# Minibinder variants against Rv2468c

The target is the uncharacterized protein Rv2468c from Mycobacterium tuberculosis.

Target sequence: MTHRSSRLEVGPVARGDVATIEHAELPPGWVLTTSGRISGVTEPGELSVHYPFPIADLVALDDALTYSSRACQVRFAIYLGDLGRDTAARAREILGKVPTPDNAVLLAVSPNQCAIEVVYGSQVRGRGAESAAPLGVAAASSAFEQGELVDGLISAIRVLSAGIAPG

Starting binder: QKEFSKKDWEKALQVFLDFLEEEKKEYNYDLSPIIAQVAEGKDGGLYVLVLARDKNDERSLYLFRIK

Structure prediction before any mutation:
Amino acid sequence: MTHRSSRLEVGPVARGDVATIEHAELPPGWVLTTSGRISGVTEPGELSVHYPFPIADLVALDDALTYSSRACQVRFAIYLGDLGRDTAARAREILGKVPTPDNAVLLAVSPNQCAIEVVYGSQVRGRGAESAAPLGVAAASSAFEQGELVDGLISAIRVLSAGIAPG
Amino acid sequence: QKEFSKKDWEKALQVFLDFLEEEKKEYNYDLSPIIAQVAEGKDGGLYVLVLARDKNDERSLYLFRIK
Repeated sequence: MTHRSSRLEVGPVARGDVATIEHAELPPGWVLTTSGRISGVTEPGELSVHYPFPIADLVALDDALTYSSRACQVRFAIYLGDLGRDTAARAREILGKVPTPDNAVLLAVSPNQCAIEVVYGSQVRGRGAESAAPLGVAAASSAFEQGELVDGLISAIRVLSAGIAPG
Repeated sequence: QKEFSKKDWEKALQVFLDFLEEEKKEYNYDLSPIIAQVAEGKDGGLYVLVLARDKNDERSLYLFRIK
């Protein structure tokens, strides 16, 4: 299989220095937490998120997702980044590419656009996802308003998984 | 700081979507979650960072520089 060669030019785990880049003066509304994370809420229309998550935060997020996925028997996925003009349509497009998309829940967040989208597959729809999704969005939104991006994502996933019945 | 065009952001998303297509072909053990972040790094570059698990239930971190 040769179609993967372009990915290998960058290489997995090759850029750990992104997560360890020296701090710069923070923009207004951004904070450095005691764990070394940089959290903030960007205004609508901004095109960038200032920093990637530290590796420790990604590991914590992965652990929370893994527990939740196994507890309610769905695949959880998170996408942080620009979602284009139609954020709901883009979130559904990303969901369609997630492995086992009919049994997946995607939390798609664009801080630059102040957008939070929860989308899910057809096998999840009848298991409580309709009621859980807006609660998950509210939990994420509440934490994001306080500048807590990682905690907001974790809270949203926990709310979602609590409302979704195992299939 | 660099400004990234909408085409730069679309390229970043496409890199993540291509990664997802590859993951379908290799391994998706026990509903393993996937986390992606498209963000500007402190060096001014645009990155896609993906955390996923391999067939041994071990974390793999993929970092792609877009610009």

All structures and binding outcomes here are predicted by computation rather than measured.

## Helix 1 and the flanking loops

The first variant is P33F+A36V+K42D+Y62A. Binder P33 touches target L65 and T66, A36 pairs with the backbone of target I78 and L80, and K42 and Y62 meet target Y51 and P12. Put simply, the predicted grip is far looser. No reliable pose emerges to explain why.

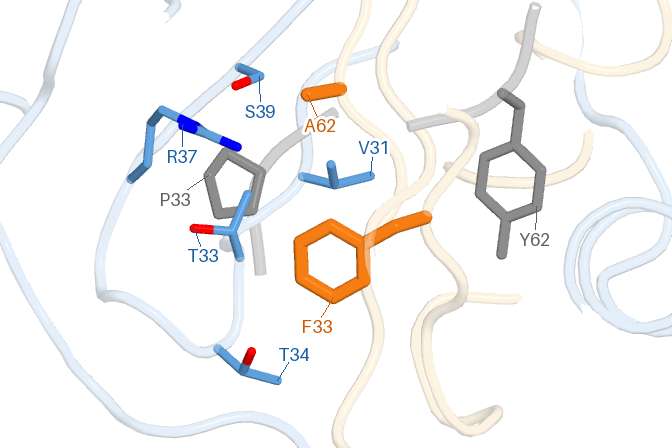
P33F and Y62A (old side chains gray, new orange) with target V31, T33, T34, R37 and S39 (blue). These views use one predicted model apiece and draw its polar contacts as dashes; some don't hold up in repeat predictions, and the text doesn't count them.

K24Y replaces a helix lysine lying against target K97, V98 and P99. In a word, the prediction is better, and this variant becomes the incumbent. Y24 touches only P99 in a shifted pose; removing a positive charge beside target K97 may help.

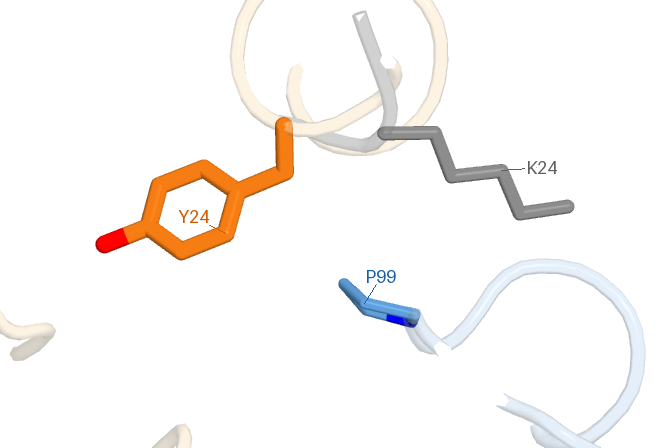
K24Y with target P99.

L31A+D43Y+L51F+F64I alters leucines touching target Q73 to R75 (L31) and L58 and D62 (L51), plus two largely unengaged residues. Given these swaps, the binder is predicted to bind worse. A31 loses target Q73 and V74, and helix 1 sheds hydrophobic contacts, which may outweigh the other swaps' new packing.

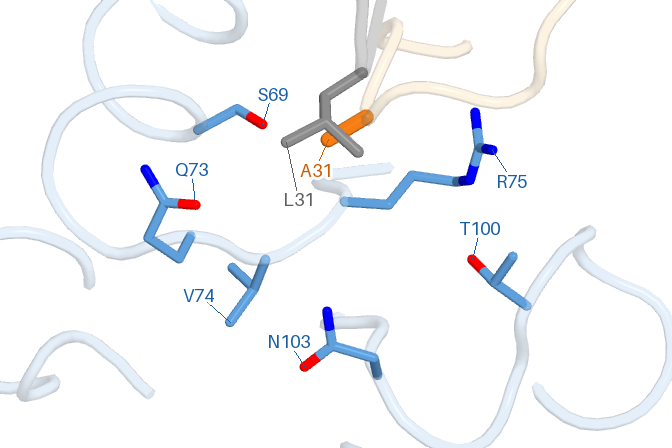
L31A with target S69, Q73, V74 and R75.

## Strand 3 and its surroundings

In G41L+R59D+L61Y+Y62A, the outgoing R59 forms salt bridges with target D62 and D63, while L61 and Y62 touch target W30 and R37. Here is what the set does: it sharply lowers predicted affinity. No dependable pose results, though an aspartate facing two acids plausibly contributes.

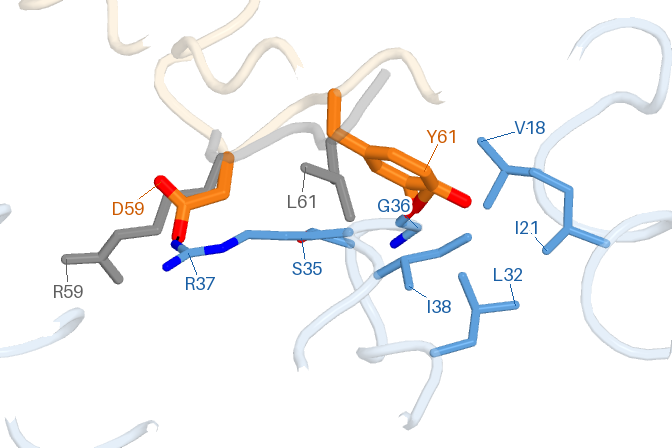
L61Y and R59D with target V18, I21, L32 and R37.

G41T+K42S+L61W+L63M changes two residues grazing target H50 and Y51 and two near target W30 and I38. Put simply, the modelled binder sticks less tightly. All four gain contacts, but the shifted pose breaks binder E21's salt bridge to target K97, one possible cost.

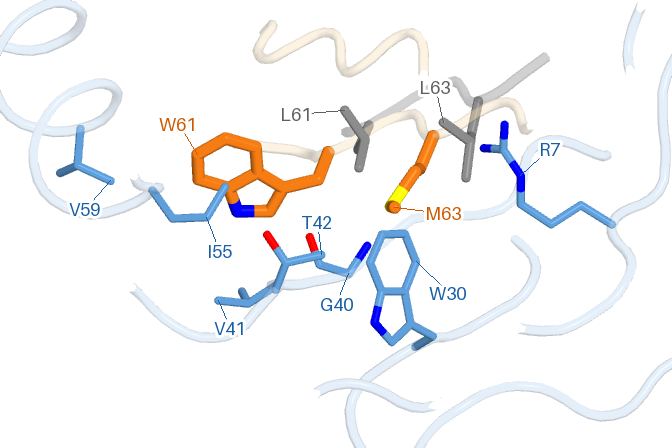
L61W and L63M with target R7, W30, G40 and I55.

L13V+Y24R+R59P+S60V chiefly affects contacts with target Y79, R90 and I94 (L13), P99 (Y24), and D62 and D63 (R59). In brief, the prediction is slightly worse. V13 keeps only R90 and P59 forfeits the salt bridges, perhaps partly offset by R24's hydrogen bond to the backbone of target G96.

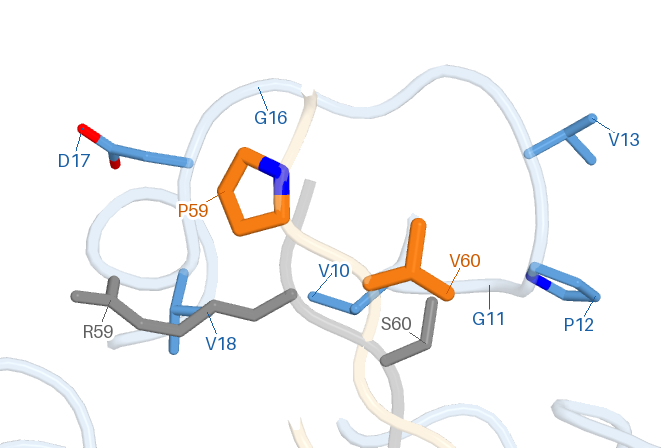
R59P and S60V with target G11, P12 and G16 to V18.

Next is P33F+Q37I+D57Q+L61W. P33 touches target L65, Q37 meets target P52, F53 and L80, and D57 pairs with target R70. With these swaps, weaker binding is expected. I37 keeps its neighbors and F33 and W61 find new ones, but losing the R70 salt bridge and binder L51's contact with target L58 may matter more.

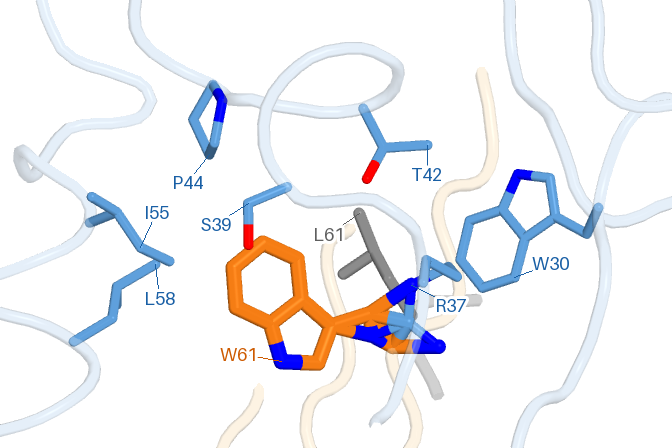
L61W with target W30, R37 and I55.

## Strand 1 and the adjoining sheet

W9L+A36G+S60V+Y62H changes residues at target G81 and D82 (W9), I78 and L80 (A36), and R37 to S39 (S60, Y62). Here is the effect: predicted affinity stays about level, so the incumbent stands. H62 adds hydrogen bonds to target R37 and S39, and G36 preserves the strand pairing, which uses only backbone atoms.

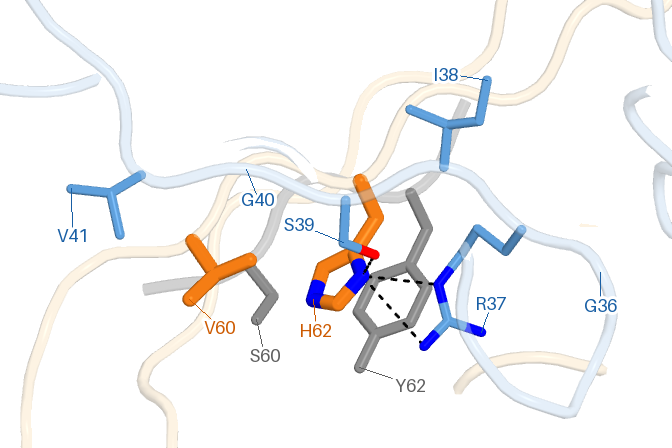
Y62H and S60V with target R37, S39 and G40.

E3K+A36G+S60V+L63T repeats two of those swaps, adding changes at the unengaged E3 and at L63, which brushes target I38. Put simply, the predicted hold is slightly tighter, and all four carry forward. T63 bonds to the backbone of target G40 and binder I35 regains target I78; either could help, but no swap is isolated.

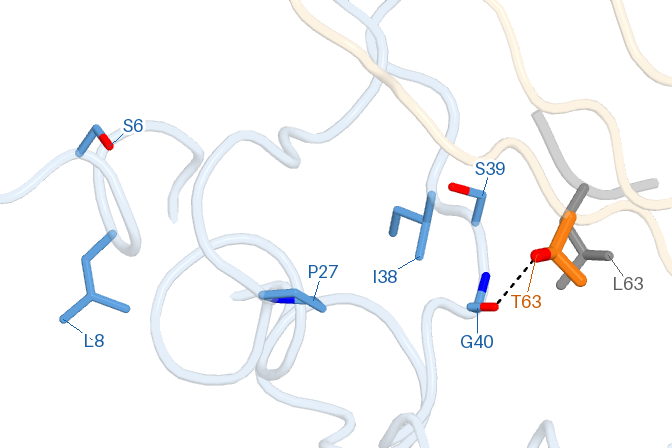
L63T with target I38, S39 and G40.

L13E+L31V+P33F+Q37P alters residues resting on target Y79 and I94, Q73 to R75, L65, and P52 and L80, respectively. In short, the prediction is far worse, with no trustworthy pose. Proline may distort the pairing strand, and glutamate probably suits a partly hydrophobic patch poorly.

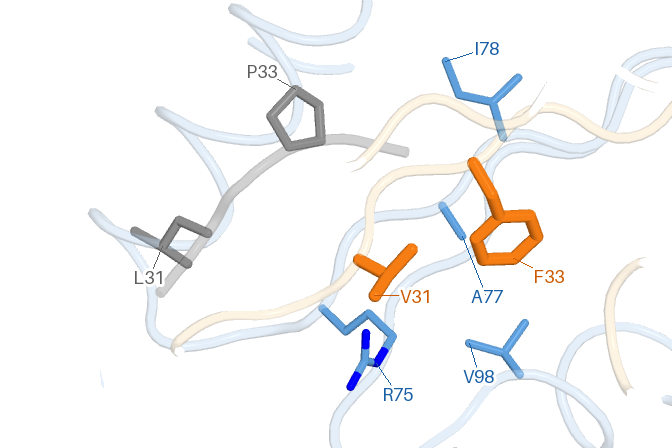
L31V and P33F with target R75, A77, I78 and V98.

Y62H alone replaces a tyrosine now touching target T33. Given this swap, the binder is expected to bind much as before, and the swap is not kept. H62 only skims target S39 to V41. This position's partners change between poses, suggesting a peripheral role.

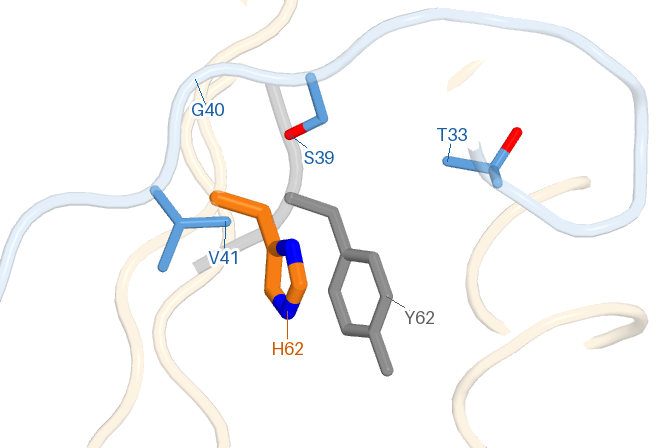
Y62H with target T33 and S39 to V41.

## The helix face and the end of strand 1

L13H replaces the leucine against target Y79, R90 and I94. Here is what it does: computed affinity hardly moves, and the incumbent stays. H13 gives up I94 but hydrogen-bonds to target Y79, R90 and the D82 backbone, apparently an even trade.

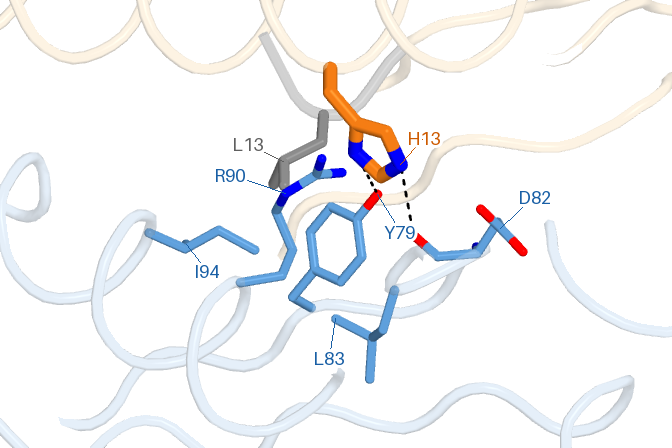
L13H with target Y79, D82, R90 and I94.

W9F+L13V+Y24R+E40M revisits that leucine, along with residues touching target D82 (W9), P99 (Y24) and, faintly, H50 and Y51 (E40). Summed up, the prediction is slightly better, making this the incumbent. F9 reaches target L47 and V49, while M40 lies against target V49 and Y51 and pairs with the H50 backbone. R24 again bonds to target G96, perhaps compensating for its charge. Since L13V+Y24R also appears in a slightly worse variant, the new loop contacts are a plausible source of the gain.

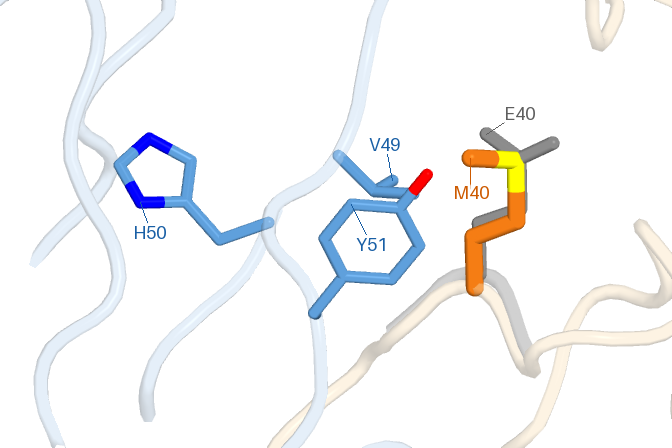
E40M with target V49, H50 and Y51.

In K6E+S32K+A39F+L49K, the outgoing K6 sits near like-charged target R85, S32 bonds to target R75, and A39 and L49 touch target P52. Put simply, predicted binding is about the same, so nothing carries forward. K32 keeps the backbone bond, F39 adds packing and K49 forms a salt bridge with target E43. Lost helix contacts with target V49 and V98 may cancel these gains.

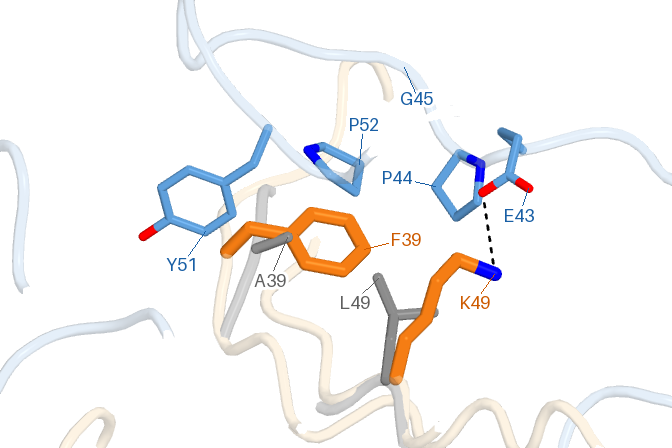
A39F and L49K with target E43, P44, Y51 and P52.

K6E+F16V+R24M+V38W combines that charge reversal with swaps facing target Y79 and I94 (F16), G96 to P99 (R24), and Y79 to G81 (V38). Given these, the binder is predicted to bind far worse. V16 loses I94 and M24 keeps only P99, while W38 retains the strand pairing. Thinner helix packing and added bulk beside target Y79 are possible causes.

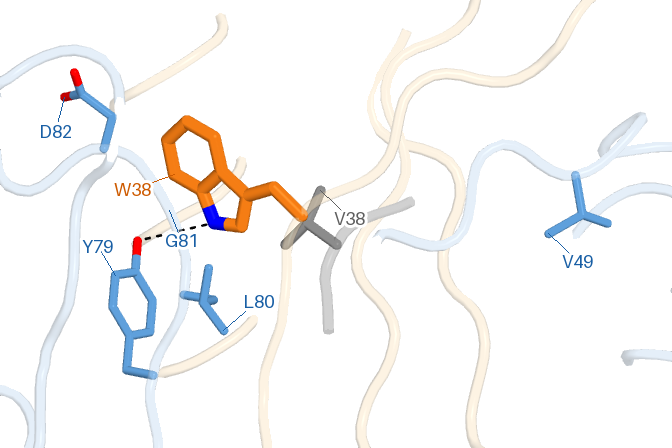
V38W with target Y79, L80, G81 and D82.

## The whole interface

The best design carries E3K+W9F+L13V+K24R+A36G+E40M+S60V+L63T. It has a confidently modelled interface and is predicted to bind far better than the start.

Final binder: QKKFSKKDFEKAVQVFLDFLEEERKEYNYDLSPIIGQVAMGKDGGLYVLVLARDKNDERVLYTFRIK

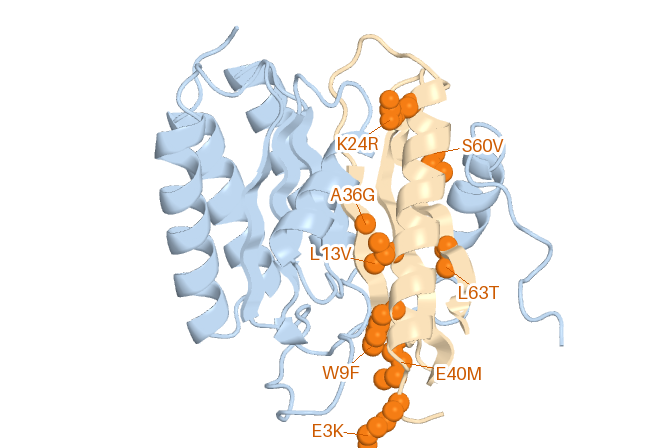
The final complex, with the target pale blue, the binder pale orange and changed side chains as orange spheres.

The predictions favor a binder strand, residues 34 to 38, whose backbone pairs with target F76, I78 and L80. Alanine or glycine fits at 36, while hydrophobic I35 and L51 cover the neighboring target helix. Binder F16, L17 and L20 supply nonpolar packing around target Y79, I94 and V98, and L31 covers target Q73 to R75. Hydrophobic side chains at binder 9 and 40 can extend the interface toward target V49.

Complementary charges border this core: binder E10 and E21 face target R90 and K97, and binder R53 and R59 face the acidic patch at target D62. At binder 24, tyrosine outranks lysine, and arginine serves in the best combination. Binder 13 and 62 both tolerate histidine.

The predictions argue against proline in the pairing strand, acids at binder 13 or 59, phenylalanine at 33, and smaller side chains at 16 or 31, though each warning rests on variants with several swaps.